# Nanobody design against an Acetobacter CobE/GbiG domain

The target is a CobE/GbiG C-terminal domain-containing protein from Acetobacter.

Target sequence: MSVVGMGWCSIACASDAAGFIRQAVRESGATTLTRLAVPGFRQGDRFPELVAAALEIPVFWVPENALQAVQAICQTISQKSLQKNGFAAVAEGCALAGAGSGAWLRAPRQTYAGITCAVAEGEGVE

Starting nanobody, numbered sequentially along the chain: QVQLVESGGGLVQPGRSLRLSCAASGYTSSIGVMAWYRQAPGKQRELVASILSPDLIHYADSVKGRFTISRDNGKNTVYLQMNSLKPEDTAVYYCNVFTSDYWGQGTQVTVSS

The two are predicted to dock like this:
């Protein structure tokens, strides 16, 4: 199952996000996109629902403890490779958490027009 | 409905070992990230270790080199092998399966001479 994780700032618009995500998914080689994974602490913000509607996929709200645990893994990997900063970005953590068991990044963090996204592949979660 | 059952806790002397396990039930497919947390009296719950795959693992600095997290995807079970236990490892240990906000009841680990 291919999952896109997304982060966004106040200048982002849903049509730019949907277009950017479609392109990122296509370039990643993914054949299907099953959900838009976003941080659960942003619940109440309608932006992810607008983007998900444009993509015709459901929103998956990543619980805060799940995001924390996956970001800890990402930080451990970055420290080991001496890679720094933004690798533990919300988009990659959400994508991996949403992709479930055996998850791996199909496309790493990319940023455009106030949108950050990443694509992960995995067995999925319920 | 997801159910979590932690086991393997107990009272042990410093330097000894315990193996914790957590069985998750109520799932029909794979489980995402699995983790162990602990909470000592008067302290906040802290992340001890997390696992997404055999190559994607995190340990808290305080347990690195002494604890090993693993999972058996066929049984939806996560394990925590705790070696070289210290009194500061005394806590209630909780597992968490991150497709839900459910927490188990926890299992008590007490390390004292």

All structures here are models, and every effect on binding is a prediction drawn from them rather than a measurement.

## CDR3 and CDR1 side chains

With valine in place of Phe98 in the binder's CDR3, predicted affinity decreases. The phenylalanine only grazes the target's Pro63, Asn65 and Ala66, yet the valine variant cannot be placed on the target with confidence. Such light contacts do not explain the loss, though the ring may help support the loop. Phe98 stays.

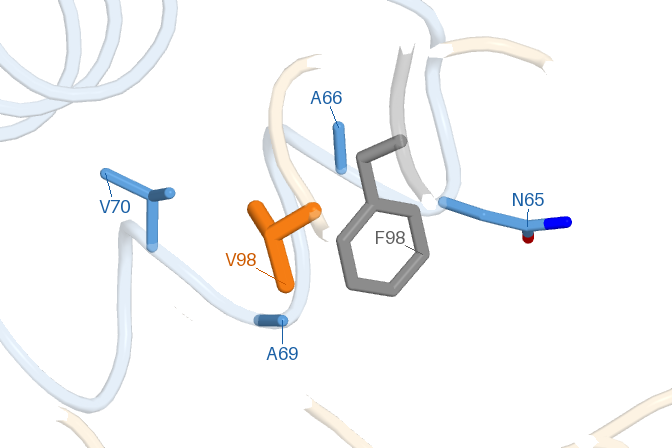
Valine in place of Phe98 near target Asn65, Ala66, Ala69 and Val70, with the old side chain gray, the new one orange and the target's residues blue. Here and below, any dashes link polar atoms that lie close in one sampled model; some don't hold up in repeat predictions, and the text doesn't count them.

Serine in place of Gly32, in CDR1, leaves predicted affinity about level. Glycine brushes the target's Gly100, Ser101 and Val125, whereas serine hydrogen-bonds to the backbone of Leu96 and Ala97 and rests against Ala97 and Gly100. The new bonds may only repay the cost of taking water away from these polar groups. The parent sequence, meaning the best design so far, keeps its glycine.

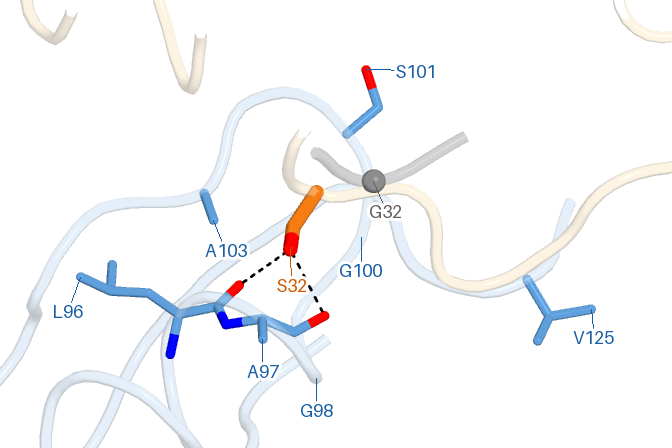
Serine in place of Gly32, beside target Leu96, Ala97, Gly100 and Ser101.

A variant with alanine in place of Ser29, also in CDR1, is predicted to bind about as well as the parent. A hydrogen bond from the serine's backbone to the target's C-terminal Glu126 gives way to simple packing against that residue. This suggests that the bond to the chain end is worth little, and the replacement is not kept.

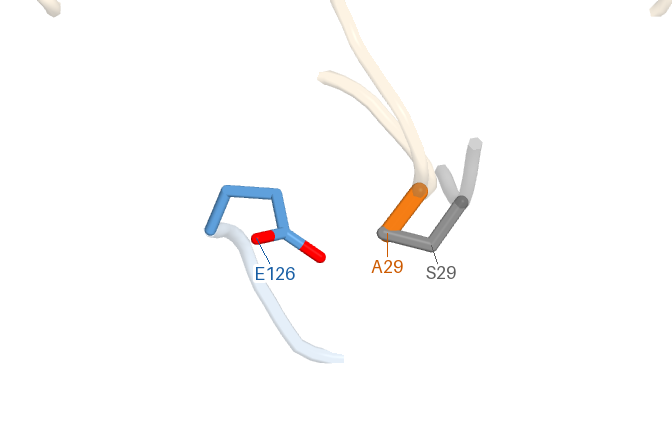
Alanine in place of Ser29, next to target Glu126.

## CDR2, neighbouring loops and the target's helices

Threonine in place of Ile57, in CDR2, makes no appreciable difference to the modelled interaction. Both residues lie at the fringe of the target's Ile73 and Thr76. With so little contact, exchanging a nonpolar side chain for a more polar one apparently costs nothing and gains nothing. Ile57 remains.

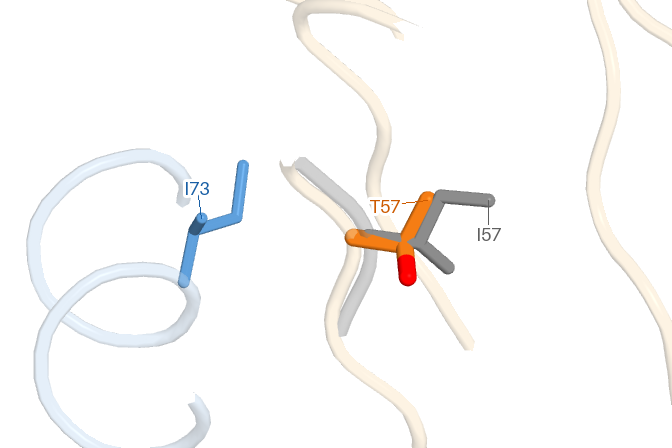
Threonine in place of Ile57, near target Ile73.

With methionine in place of Leu56, the adjacent CDR2 residue, predicted affinity increases. Leucine lies against the target's Ile73 and Ile77, and methionine keeps those contacts while also reaching Leu96. Its longer, unbranched side chain probably covers this hydrophobic patch more fully. Met56 enters the parent sequence.

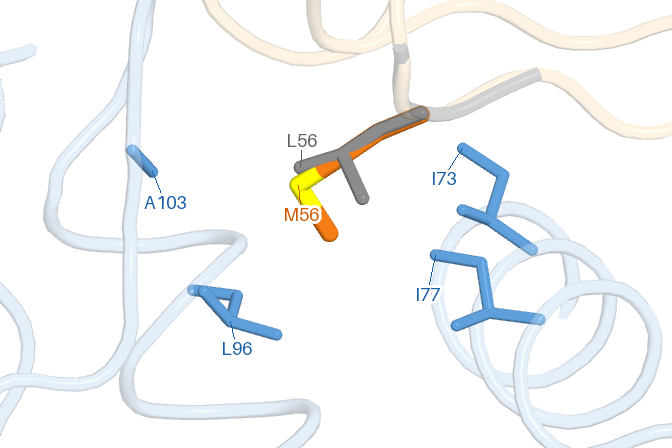
Methionine in place of Leu56, among target Ile73, Ile77, Leu96 and Ala103.

The next variant combines serine in place of Gly32, isoleucine in place of Leu52 and serine in place of Thr99, and it is predicted to bind far better. In CDR1, Ser32 turns a glancing contact into hydrogen bonds with the backbone of the target's Leu96 and Ala97, along with packing against Ala97 and Gly100. In CDR2, Leu52 lies against the target's Leu96 and Ala103, while Ile52 sits on Val70 and Ile73. In CDR3, Ser99 just reaches the target's Asn65, where threonine has no lasting contact. The backbone of the binder's Ser30 also gains a hydrogen bond to the target's Arg35.

Ser32 alone was neutral in an earlier parent, and the other replacements are not tested singly, so the gain belongs to the combination. One possibility is that moving residue 52 onto Val70 and Ile73 lets CDR1 settle more closely beside Leu96. All three replacements are carried forward.

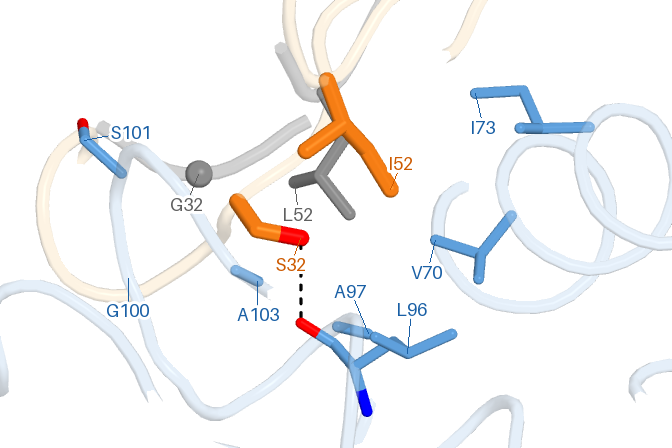
Isoleucine in place of Leu52 and serine in place of Gly32, with target Val70, Ile73, Leu96, Ala97 and Gly100.

## Around the target's Ala66 and Ala69

With tyrosine in place of Val33, tryptophan in place of Ala35 and phenylalanine in place of Val97, the modelled interaction gets much weaker. In the parent, Val33 of CDR1 covers the target's Ala66, Ala69 and Val70, Ala35 of the same loop skims Ala69, and Val97 of CDR3 meets Ala66. The variant yields no reliable binding arrangement. These target alanines let the binder come very close to the helix, probably leaving too little room for aromatic rings, but no single replacement can be blamed. The parent is unchanged.

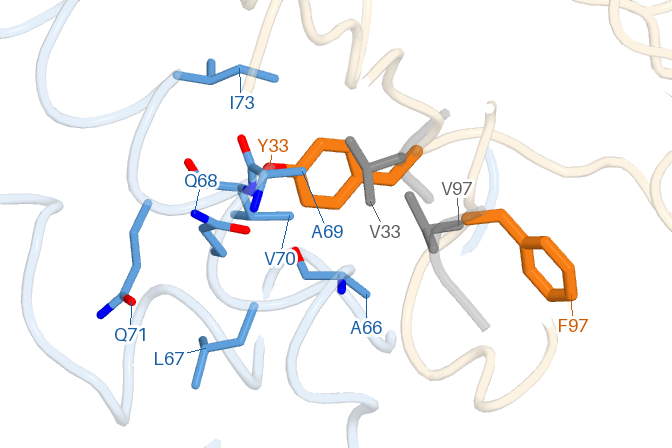
Tyrosine in place of Val33 and phenylalanine in place of Val97, with the variant laid onto the earlier design's pose beside target Ala66, Ala69 and Val70.

Predicted affinity decreases sharply with valine in place of Ser50 in CDR2. Serine touches the target's Ala69 and Ile73 and hydrogen-bonds to the Ala69 backbone. Valine keeps the packing but has no hydroxyl to make the bond. The binder's Val33 also loses Ala69, and its framework Tyr37 loses both packing against the target's Asn65 and a hydrogen bond to Gln68. An added bond from Ser32 to the target's Ala97 backbone does not compensate. The site appears to need a small polar residue, so Ser50 stays.

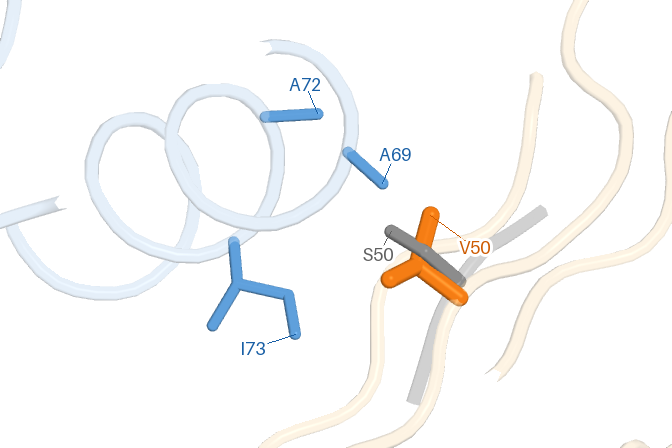
Valine in place of Ser50, facing target Ala69, Ala72 and Ile73.

Glutamine in place of Val97 gives a variant predicted to bind much worse. Valine sits against the target's Ala66, while glutamine finds no consistent partner. The binder's Met56 gains contact with target Leu96 and His58 bonds to the Ala72 backbone, but Ser30 loses its bond to Arg35, Ile31 leaves Pro63 and Tyr37 no longer lies against Asn65. A compact nonpolar side chain probably suits the alanine methyl group better and helps seat this side of the binder. Val97 is retained.

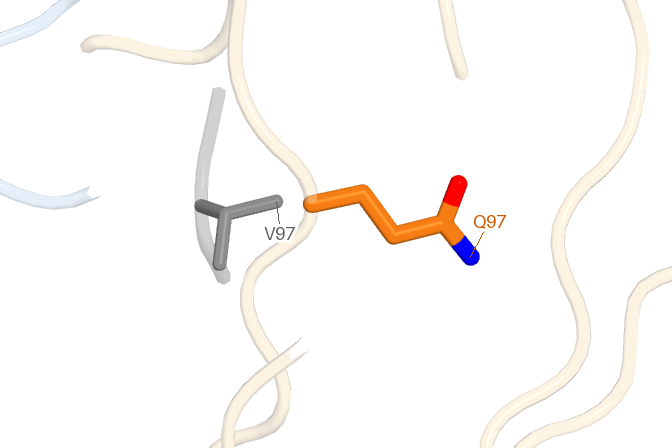
Glutamine in place of Val97, with the old binder laid onto the new pose and no target residue close enough to be drawn.

When the replacement is leucine in place of Ser50, predicted affinity again decreases greatly. Serine's bond to the target's Ala69 backbone cannot form, and this time no dependable complex emerges. Both valine and leucine remove the hydroxyl and add bulk, so the two results cannot separate lost bonding from crowding. The parent keeps serine.

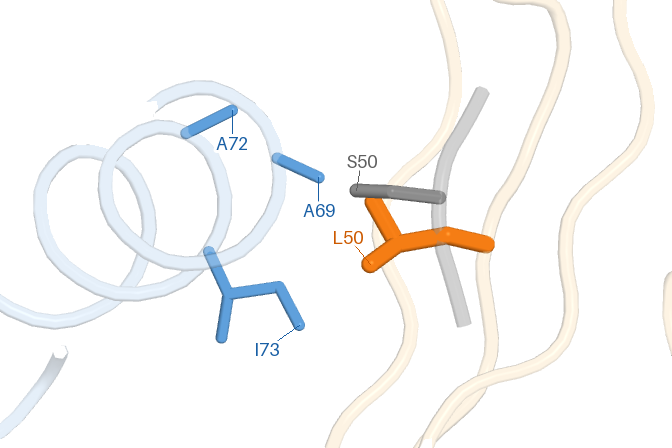
Leucine in place of Ser50, beside target Ala69, Ala72 and Ile73.

Leucine in place of Val33 makes the modelled interaction far weaker. Valine fits against the target's Ala66, Ala69 and Val70, whereas the leucine variant's position on the target is uncertain. Both side chains are hydrophobic, which points to size or branching as the problem, in keeping with the earlier variant containing Tyr33. Val33 stays.

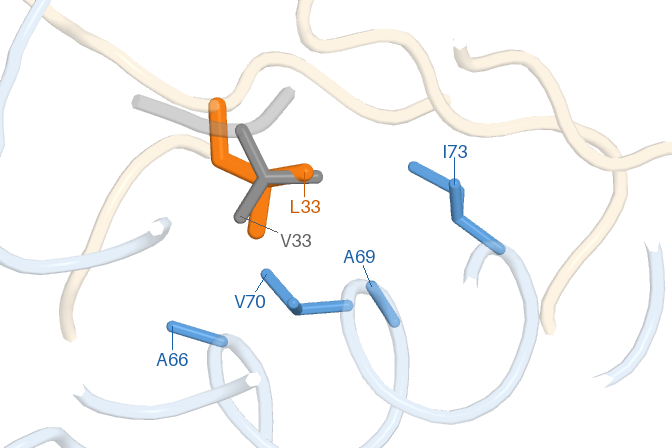
Leucine in place of Val33, against target Ala66, Ala69, Val70 and Ile73.

## CDR1 and CDR2 near the target's Leu96 and Gly100

A variant carrying aspartate in place of Ser32, phenylalanine in place of Ile52 and leucine in place of Met56 is predicted to bind far worse. The parent's residues at these positions hold the target's Leu96–Ala97 backbone, Val70 and Ile73, and Ile73 and Ile77, respectively. The variant has no trustworthy pose to compare. Aspartate cannot normally donate a side-chain hydrogen bond to a backbone carbonyl, phenylalanine may crowd the helix, and leucine undoes an earlier gain. Any of these could contribute, and none is kept.

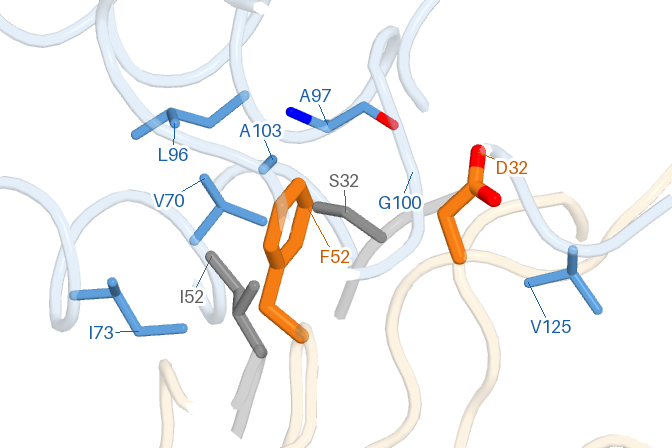
Aspartate in place of Ser32 and phenylalanine in place of Ile52, near target Val70, Ile73, Leu96, Ala97 and Gly100.

With glycine in place of Ser32, arginine in place of Met56 and asparagine in place of Asp101, predicted affinity decreases steeply. Again the binder cannot be located with confidence. Glycine removes the hydroxyl beside the target's Leu96 and Ala97, and arginine brings a charge to the nonpolar Ile73 and Ile77. The binder's Asp101, in CDR3, has no regular target contact to lose. Glycine was tolerated in earlier parents, which makes arginine a plausible cause, but this variant does not isolate it. The parent stands.

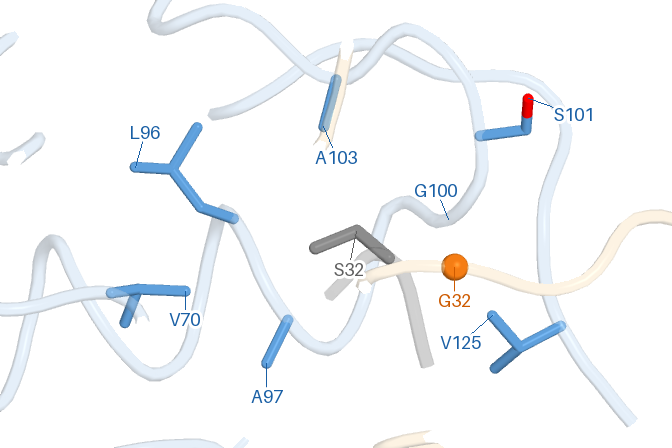
Glycine in place of Ser32, beside target Leu96, Ala97, Gly100 and Ser101.

The modelled interaction gets much weaker with methionine in place of Ile52. Methionine keeps isoleucine's contacts with the target's Val70 and Ile73 and adds Leu96. Elsewhere, Ser32 gains a bond to the target's Ala97 backbone and Ser30 loses its bond to Arg35. These changes hardly account for so large a drop, though the stiffer, branched isoleucine may hold the loops in a better arrangement. Reaching Leu96 is evidently no guarantee of a gain, and Ile52 remains.

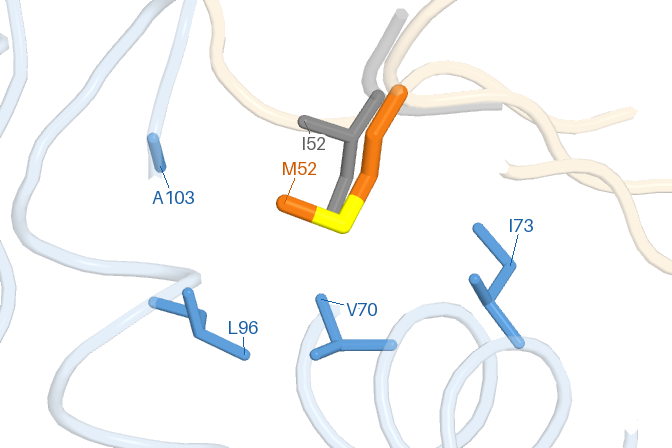
Methionine in place of Ile52, with target Val70, Ile73, Leu96 and Ala103.

Threonine in place of Ser29, arginine in place of Ser30 and leucine in place of Ser32 together give a variant predicted to bind much worse. In the parent, Ser29 lightly touches the target's Gly100, Ser101 and Gly124, Ser30 engages Arg35 and Phe60, and Ser32 bonds to the Leu96–Ala97 backbone. The variant adopts a different pose. Thr29 has no persistent partner, Arg30 forms a salt bridge with the target's Glu27, and Leu32 lies against Phe20, Gln23, Ala24 and Gln110. The larger CDR1 side chains probably do not fit the original site, and their new contacts do not make up for leaving it. None is carried forward.

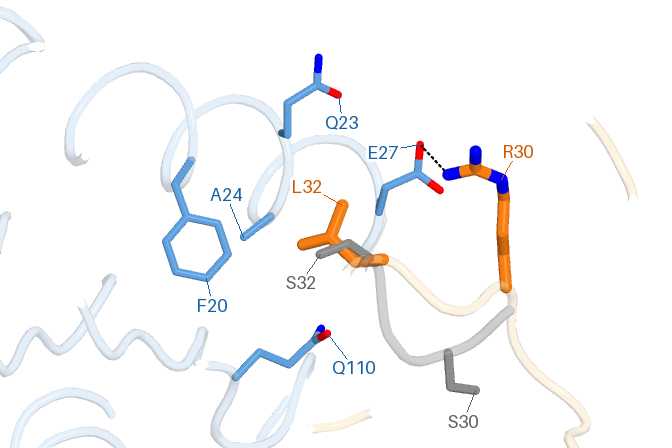
Leucine in place of Ser32 and arginine in place of Ser30, with the old binder laid onto the new pose near target Phe20, Gln23, Ala24, Glu27 and Gln110.

With glycine in place of Ser30, the modelled interaction gets stronger. Serine lies against the target's Phe60 and bonds to Arg35 through its backbone, while glycine makes a backbone-to-backbone hydrogen bond with the target's Gly100. The binder's Ser29 takes over the Arg35 and Phe60 contacts, and Tyr37 gains packing against the target's Gln68. Glycine's backbone freedom probably lets CDR1 shift enough to add a bond while preserving the old interactions. Gly30 joins the parent sequence.

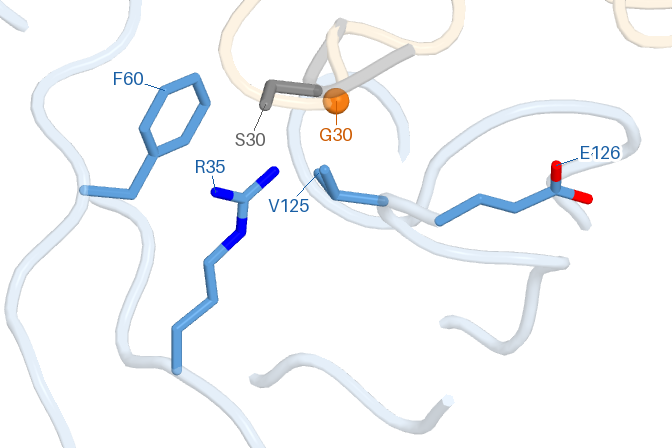
Glycine in place of Ser30, near target Arg35, Phe60, Val125 and Glu126.

## The assembled complex

The best design overall differs from the start at Gly30, Ser32, Ile52, Met56 and Ser99. It is predicted to bind far better than the starting nanobody, and its interface is modelled with confidence.

Final sequence: QVQLVESGGGLVQPGRSLRLSCAASGYTSGISVMAWYRQAPGKQRELVASIISPDMIHYADSVKGRFTISRDNGKNTVYLQMNSLKPEDTAVYYCNVFSSDYWGQGTQVTVSS

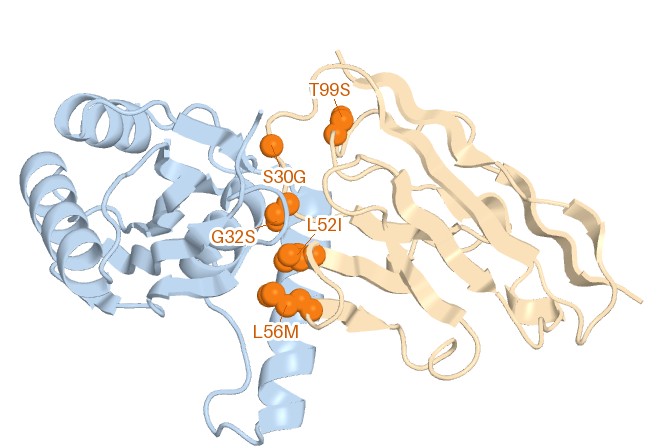
The whole final complex, with the target pale blue, the binder pale orange and the side chains that differ from the start shown as orange spheres.

## What this target wants from a binder

Against the target's Ala66, Ala69 and Val70, the predictions favor compact side chains: valine at binder positions 33 and 97, and serine at 50 to bond with the Ala69 backbone. On the hydrophobic patch of Val70, Ile73, Ile77 and Leu96, they favor isoleucine at 52 and methionine at 56. Shape seems to matter as much as hydrophobicity, since methionine helps at 56 and hurts at 52.

In CDR1, the favored design uses small residues and backbone hydrogen bonds. Ser29 meets the target's Arg35 and Phe60, Gly30 pairs with Gly100, and Ser32 holds Leu96 and Ala97, although its benefit appears only as part of a combination. Other contacts, never tested by replacement, come from the binder's Ile31 at target Phe60 and Pro63, Tyr37 at Asn65 and Gln68, Leu47 at Ala69, His58 at Ala72, Ile73 and Thr76, and Asn96 and Trp103 at Asn65. The backbone of the binder's Ser99 also bonds to Asn65.

The predictions argue against extra bulk at binder position 33, larger nonpolar residues at 50, a long polar side chain at 97 and shrinking Phe98 to valine. Bulky or charged residues at 30 and 32, and a charge at 56, also look unfavorable, though that evidence comes only from combined replacements.